# Side-chain swaps in a minibinder against a Phascolarctobacterium amidase domain

The site on this target, an N-acetylmuramoyl-L-alanine amidase domain-containing protein from Phascolarctobacterium, posed a problem of mixed chemistry. Hydrophobic and acidic side chains sat together on a helix, while nearby loops presented arginines, a histidine and exposed backbone. A binder had to cover the greasy surface without stranding the polar groups around it.

Target sequence: MQMQISSAPLLTAAKLAELVALGHNRISQIYLHWTAGHYGQLYDDYHFNIDADGSIYQTCTQLTELKSHTWHRNTGAIGIALCCACGALPHNGRDTEFGKFPPTPRQIDAAGKLVAKLAQGLNIPIDRGNVLTHCEAALIDGYGPYSGDAETRWDLWYLRDSPGDGAIKPGGQVIRGKALSYAKSSPLV

The starting design was a 63-residue minibinder, two helices joined by a loop: SRLEELEAEYKELKKKRYKLNKELVKNEDLAKGDPDVKRQMKEVNKEIDKVEEEIKEEKKKLQ

Nothing here was measured: the structures and all effects on binding came from structure prediction and are best read as plausible estimates. Each trial altered the best design so far, called the parent sequence.

## Trial 1: E28P and L30V

With E28P and L30V in its loop, the binder underperformed the parent sequence in silico by a wide margin. The backbone of E28 had hydrogen-bonded to target R128, and L30 had nestled among target R128, E136, L139 and I140. The variant could not be placed reliably. Proline restricts the backbone and valine has less reach than leucine, so either could have spoiled the loop's fit.

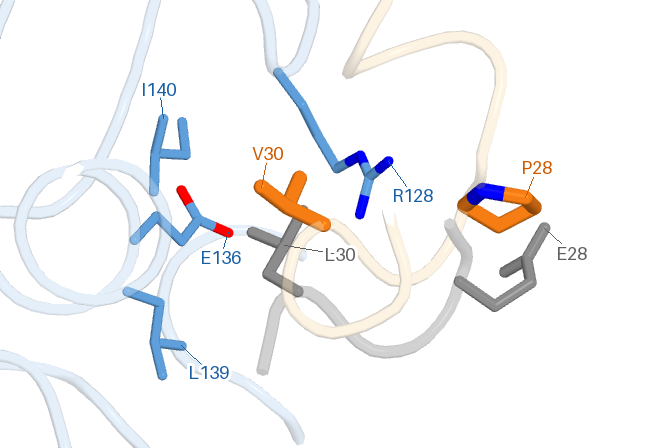
Binder swaps E28P and L30V beside target R128, E136, L139 and I140, with old side chains in gray, new ones in orange and target residues in blue. Throughout, dashed lines are the polar contacts of just the one model drawn; the text follows the consensus of the predictions, so the two can differ.

## Trial 2: R17K

R17K, in helix 1, roughly matched the parent sequence in silico and was not kept. Like arginine, lysine hydrogen-bonded to the backbone of target H72 and held a positive charge close to target R73. Hydrogen bonds from binder N45 to target D141 and from binder E52 to target T75 disappeared at no evident net cost.

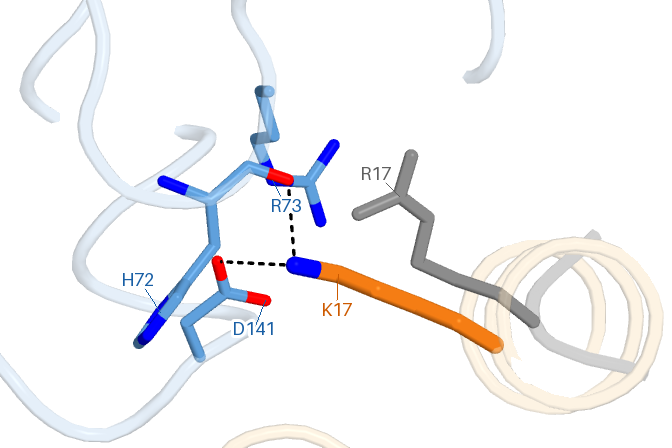
Binder swap R17K with target H72, R73 and D141.

## Trial 3: K38R and E52R

The helix 2 pair K38R and E52R greatly underperformed in silico. K38 had donated a hydrogen bond to the backbone of target L139, and E52 had bonded to target T75. No trustworthy complex emerged after the swaps. A bulkier group at 38 or the charge reversal at 52 might have been responsible.

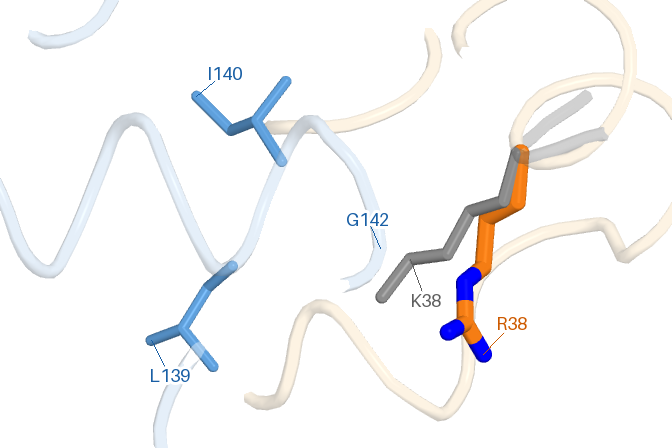
Binder swap K38R, overlaid on the earlier design's pose, with target L139, I140 and G142.

## Trial 4: V25E and E28A

Combining V25E in helix 1 with E28A in the loop made the design underperform severely in silico. V25 had rested against target R128 and I140, while E28 had bonded to R128 through its backbone. The variant's position was uncertain. Alanine can offer the same backbone bond, so the likelier cause was a carboxylate placed beside hydrophobic I140, although the swaps were not separated here.

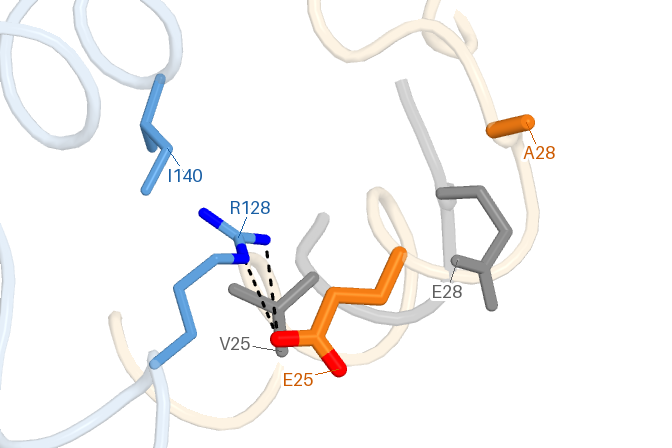
Binder swaps V25E and E28A with target R128 and I140.

## Trial 5: D49Q and E52L

D49Q and E52L, both in helix 2, heavily underperformed the parent sequence in silico. D49 had hydrogen-bonded to target H72 and E52 to target T75, and the variant had no dependable binding mode. Removing both negative charges may have made this helix a poorer partner for the target loop, which also carried positively charged R73.

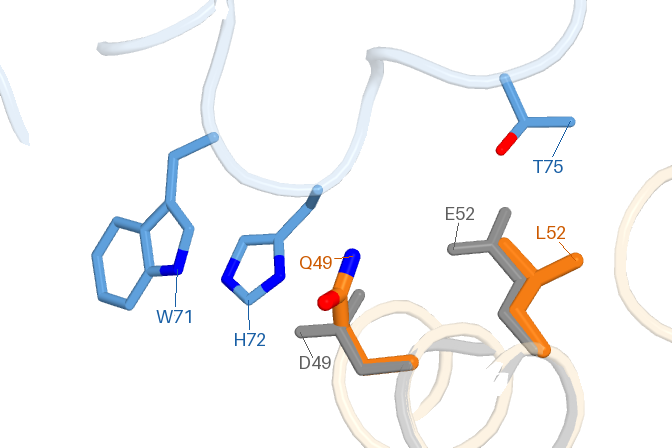
Binder swaps D49Q and E52L, overlaid on the earlier design's pose, with target W71, H72 and T75.

## Trial 6: K38I and K42H

A variant carrying K38I and K42H in helix 2 underperformed sharply in silico. In the parent sequence, K38 reached the backbone of target L139 and K42 lay along target G142 and Y143. The new contacts could not be predicted with confidence. Isoleucine's side chain cannot donate a hydrogen bond, and histidine lacks lysine's long flexible stem, so both were plausible causes.

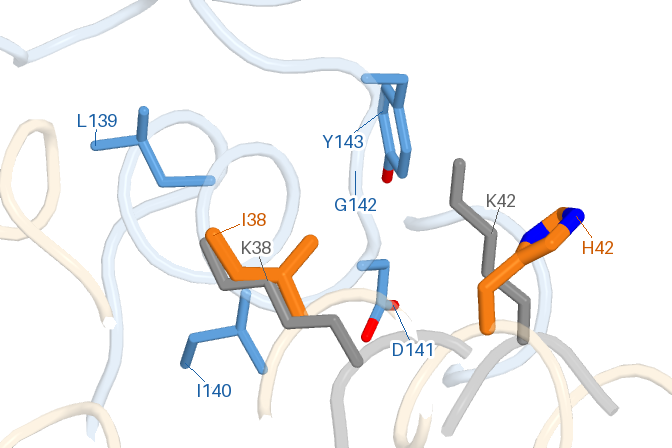
Binder swaps K38I and K42H with target L139, I140, D141, G142 and Y143.

## Trial 7: Y18T and N45Q

Y18T in helix 1, together with N45Q in helix 2, underperformed by a large margin in silico. Y18 had only grazed target N130, whereas N45 had leaned on target H72 and hydrogen-bonded to target D141. The prediction settled on no clear arrangement. Glutamine's extra methylene may have misplaced the amide, but losing the tyrosine ring could also have mattered.

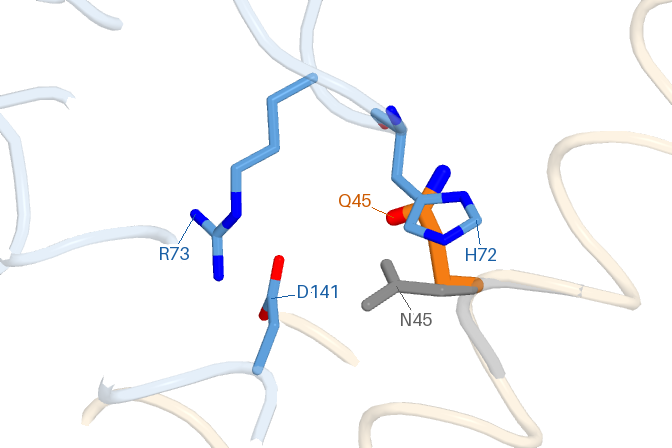
Binder swap N45Q, overlaid on the earlier design's pose, with target H72, R73 and D141.

## Trial 8: K22Q and N27S

K22Q in helix 1 and N27S in the loop outperformed the parent sequence in silico, and both were carried forward. K22 had made no lasting contact, but Q22 lay against target G129 and hydrogen-bonded to its backbone. S27 preserved the backbone bond that N27 had made to target R128.

Elsewhere, binder Y10, Y18 and N21 gained hydrogen bonds to target T75, N130 and the G129 backbone, respectively, while binder V25, M41 and K42 lost some packing. A neutral amide probably suited this arginine-bearing target loop better than lysine did, though the gain belonged to the pair.

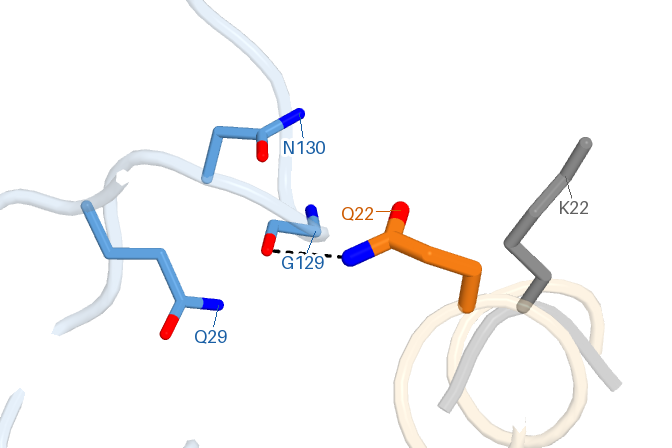
Binder swap K22Q with target Q29, G129 and N130.

## Trial 9: D49S

On its own, D49S in helix 2 greatly underperformed the new parent sequence in silico. Aspartate had both hydrogen-bonded to target H72 and pressed against it, and serine kept only the hydrogen bond. That bond was apparently not enough, which suggested that aspartate's charge or greater reach mattered beside the histidine.

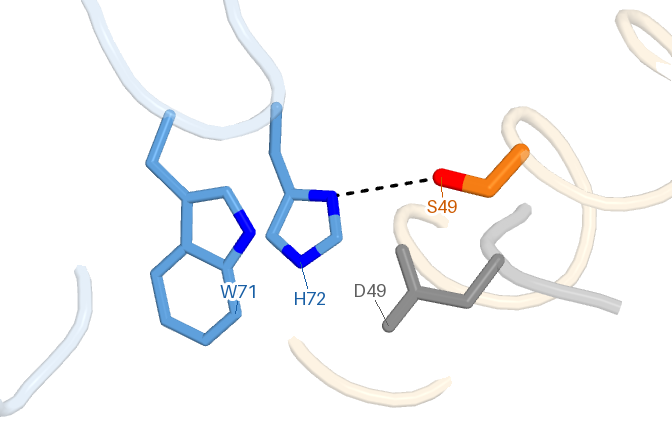
Binder swap D49S with target W71 and H72.

## Trial 10: N21T

The helix 1 swap N21T outperformed in silico and joined the parent sequence. N21 had hydrogen-bonded to target R73 and the G129 backbone, yet T21 merely brushed target R73, G129 and I140. Binder Y10, Y18 and Q22 also lost hydrogen bonds.

In helix 2, however, M41 settled against target I140, K42 returned to target G142, and N45 bonded to target D141. The smaller residue may have let the helices seat differently, but the contacts did not clearly explain the gain.

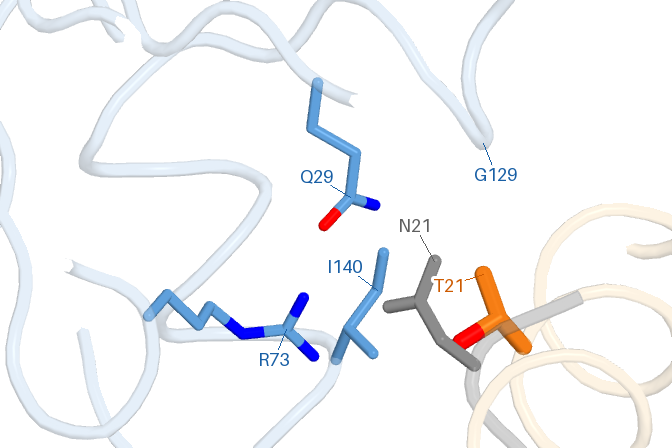
Binder swap N21T with target Q29, R73, G129 and I140.

## Trial 11: E28A

E28A left performance in silico about level, and the parent sequence stayed as it was. Alanine made the same backbone hydrogen bond to target R128 as glutamate, so this loop side chain seemed dispensable. That strengthened the suspicion of V25E in trial 4, although the parent sequence had changed since then.

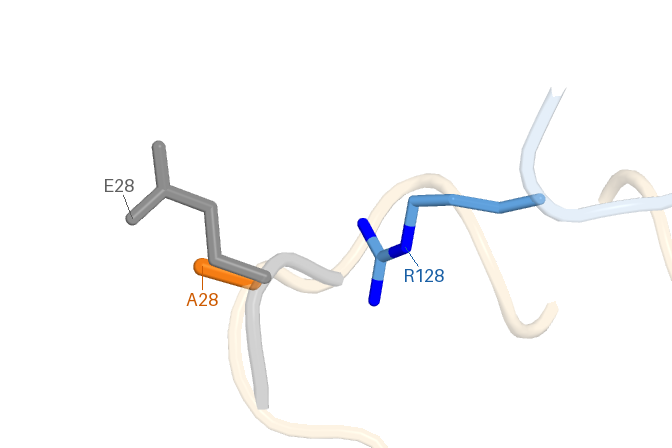
Binder swap E28A with target R128.

## Trial 12: K14R and V25K

With K14R and V25K in helix 1, the design underperformed badly in silico. K14 had skimmed target T75, and R14 found a hydrogen bond to target S28. V25 had held target R128 through packing and a backbone bond, whereas K25 hardly met it.

Binder S27, E28 and L30 also lost their hold on R128, and new packing by binder Y10 and D49 did not compensate. Repulsion between K25 and the target arginine was a reasonable explanation, though K14R could not be excluded.

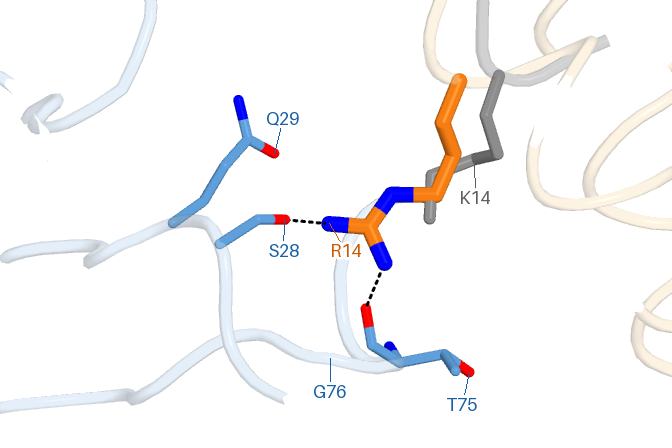
Binder swap K14R with target S28, Q29, T75 and G76.

## Trial 13: R17K and A31S

Pairing R17K in helix 1 with A31S in the loop gave a design that outperformed in silico and became the parent sequence. K17 gave up arginine's bond to the target H72 backbone, lay against target H72 and R73, and formed a salt bridge with target D141, while staying near the like charge of R73. A31 had lightly touched target L139 and Y146, and S31 only grazed L139.

Binder Y10 and Y18 regained their hydrogen bonds, and Y18 also met target Q29. Binder V25 lost its backbone bond, and M41 and K42 lost packing. The salt bridge was an attractive explanation, but R17K alone had been neutral in trial 2, so A31S or the swaps adopted in between probably mattered too.

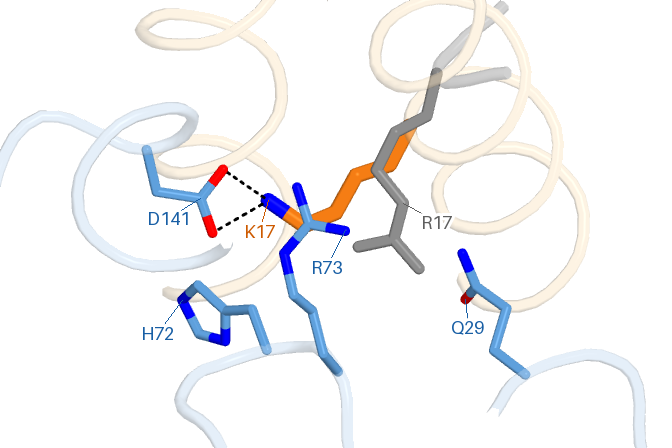
Binder swap R17K with target Q29, H72, R73 and D141.

## Trial 14: E28Y

The loop swap E28Y performed on a par with the parent sequence in silico and was not adopted. The backbone hydrogen bond to target R128 again survived. Acidic, small and aromatic residues had all served about equally here, as expected of a position working through its main chain.

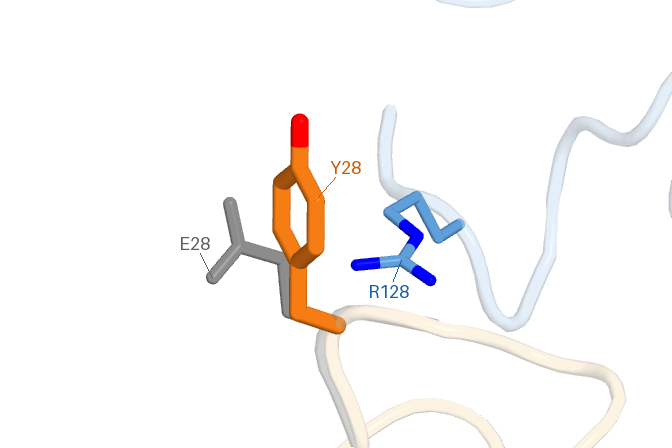
Binder swap E28Y with target R128.

## Trial 15: K17L and L24Y

In silico, K17L with L24Y in helix 1 drastically underperformed. K17 had contacted target H72 and R73 and paired with target D141, while L24 had covered target I140. No reliable placement was found for the variant. Leucine cannot form a salt bridge, and tyrosine may have been too large for the space beside I140.

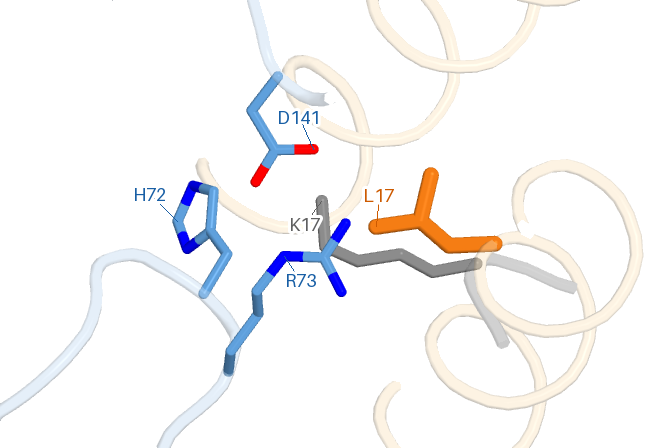
Binder swap K17L, overlaid on the earlier design's pose, with target H72, R73 and D141.

## Trial 16: K14Q and N45V

K14Q in helix 1 plus N45V in helix 2 underperformed the parent sequence by a long way in silico. K14 had faintly touched target H72 through T75, and Q14 brushed only H72. N45 had rested on target W71 and H72, with a backbone hydrogen bond to H72, but V45 retained only W71.

Binder K17 also left H72 and binder K38 lost its bond to target L139, although V25 regained its backbone bond to target R128. Branched, nonpolar valine may have unsettled the fit around the histidine.

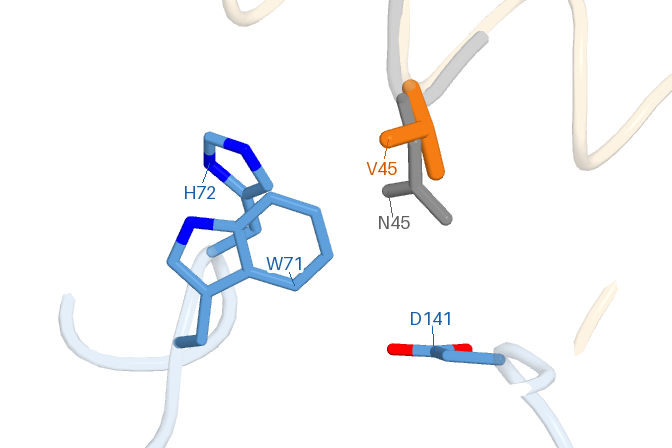
Binder swap N45V with target W71, H72 and D141.

## Trial 17: K14Q and T21G

The helix 1 combination of K14Q and T21G underperformed in silico. Q14 again kept only a light touch on target H72. T21, which in this parent sequence hydrogen-bonded to target R73, gave way to a glycine with no stable contact, while binder V25 recovered its backbone bond to target R128.

Glycine may also have loosened the helix. Because K14Q was shared with trial 16, the steeper fall there hinted that N45V was costly, but K14Q was never tried alone.

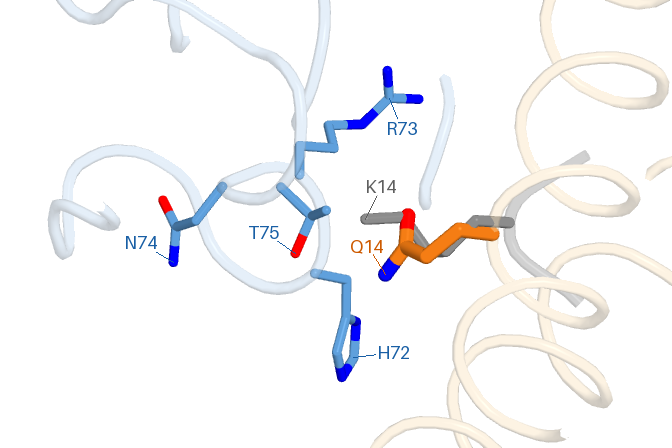
Binder swap K14Q with target H72, R73, N74 and T75.

## Trial 18: D49L

D49L in helix 2 strongly underperformed the parent sequence in silico. Leucine lay against target H72 but could not replace aspartate's hydrogen bond, and added contact between binder V25 and target I140 did not rescue it. Serine had offered the bond without packing, and leucine offered packing without the bond. Both results pointed to a preference for the carboxylate.

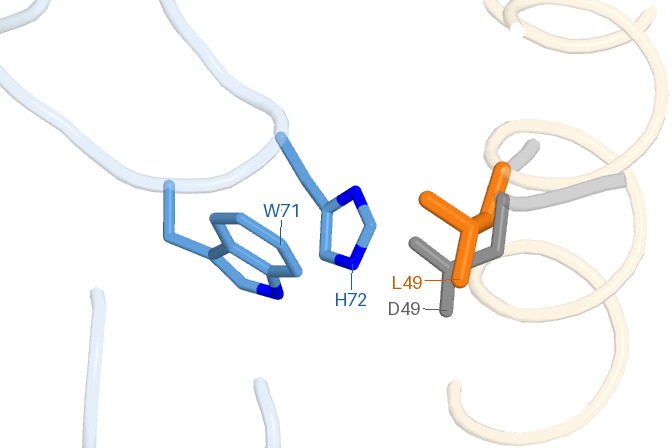
Binder swap D49L with target W71 and H72.

## The design with R17K, N21T, K22Q, N27S and A31S

The best design overall came from trial 13. It far outperformed the starting design in silico, and its interface was predicted with confidence.

Final sequence: SRLEELEAEYKELKKKKYKLTQELVKSEDLSKGDPDVKRQMKEVNKEIDKVEEEIKEEKKKLQ

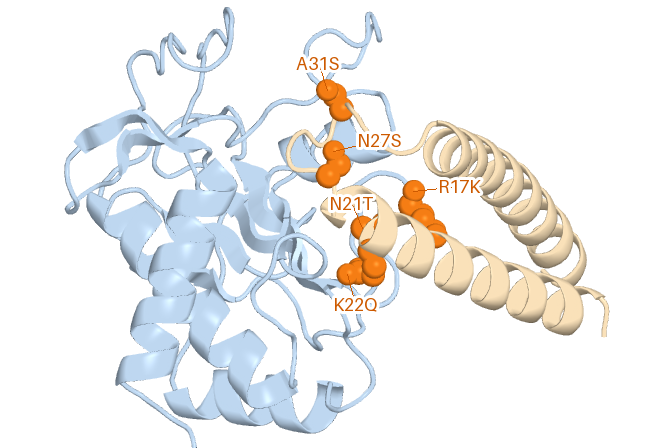
The whole final complex, with the target in pale blue, the binder in pale orange and side chains that differ from the start as orange spheres.

## What the predictions favored

Around target L139 and I140, the predictions favored moderately sized aliphatic side chains. Binder L24 and L30 covered this patch, with V25 against neighboring target R128 and binder K38 reaching the L139 backbone. Binder positions 27 and 28 held R128 through their backbones, and 28 accepted glutamate, alanine or tyrosine.

Around target H72, the preferred binder residues were aspartate at 49 and asparagine at 45, with I48 adding packing and K17 bridging to target D141. Along helix 1, the best design used neutral hydrogen-bonding side chains: Y10 for target T75, Y18 for target N130, T21 for target R73 and Q22 for target G129.

The clearest thing to avoid for predicted binding was replacing binder D49. The predictions also disfavored a charge at binder position 25, proline at 28, valine at 30, glycine at 21, leucine at 17, tyrosine at 24, and replacements of K38, N45 or E52, though all of these were tried only in paired swaps.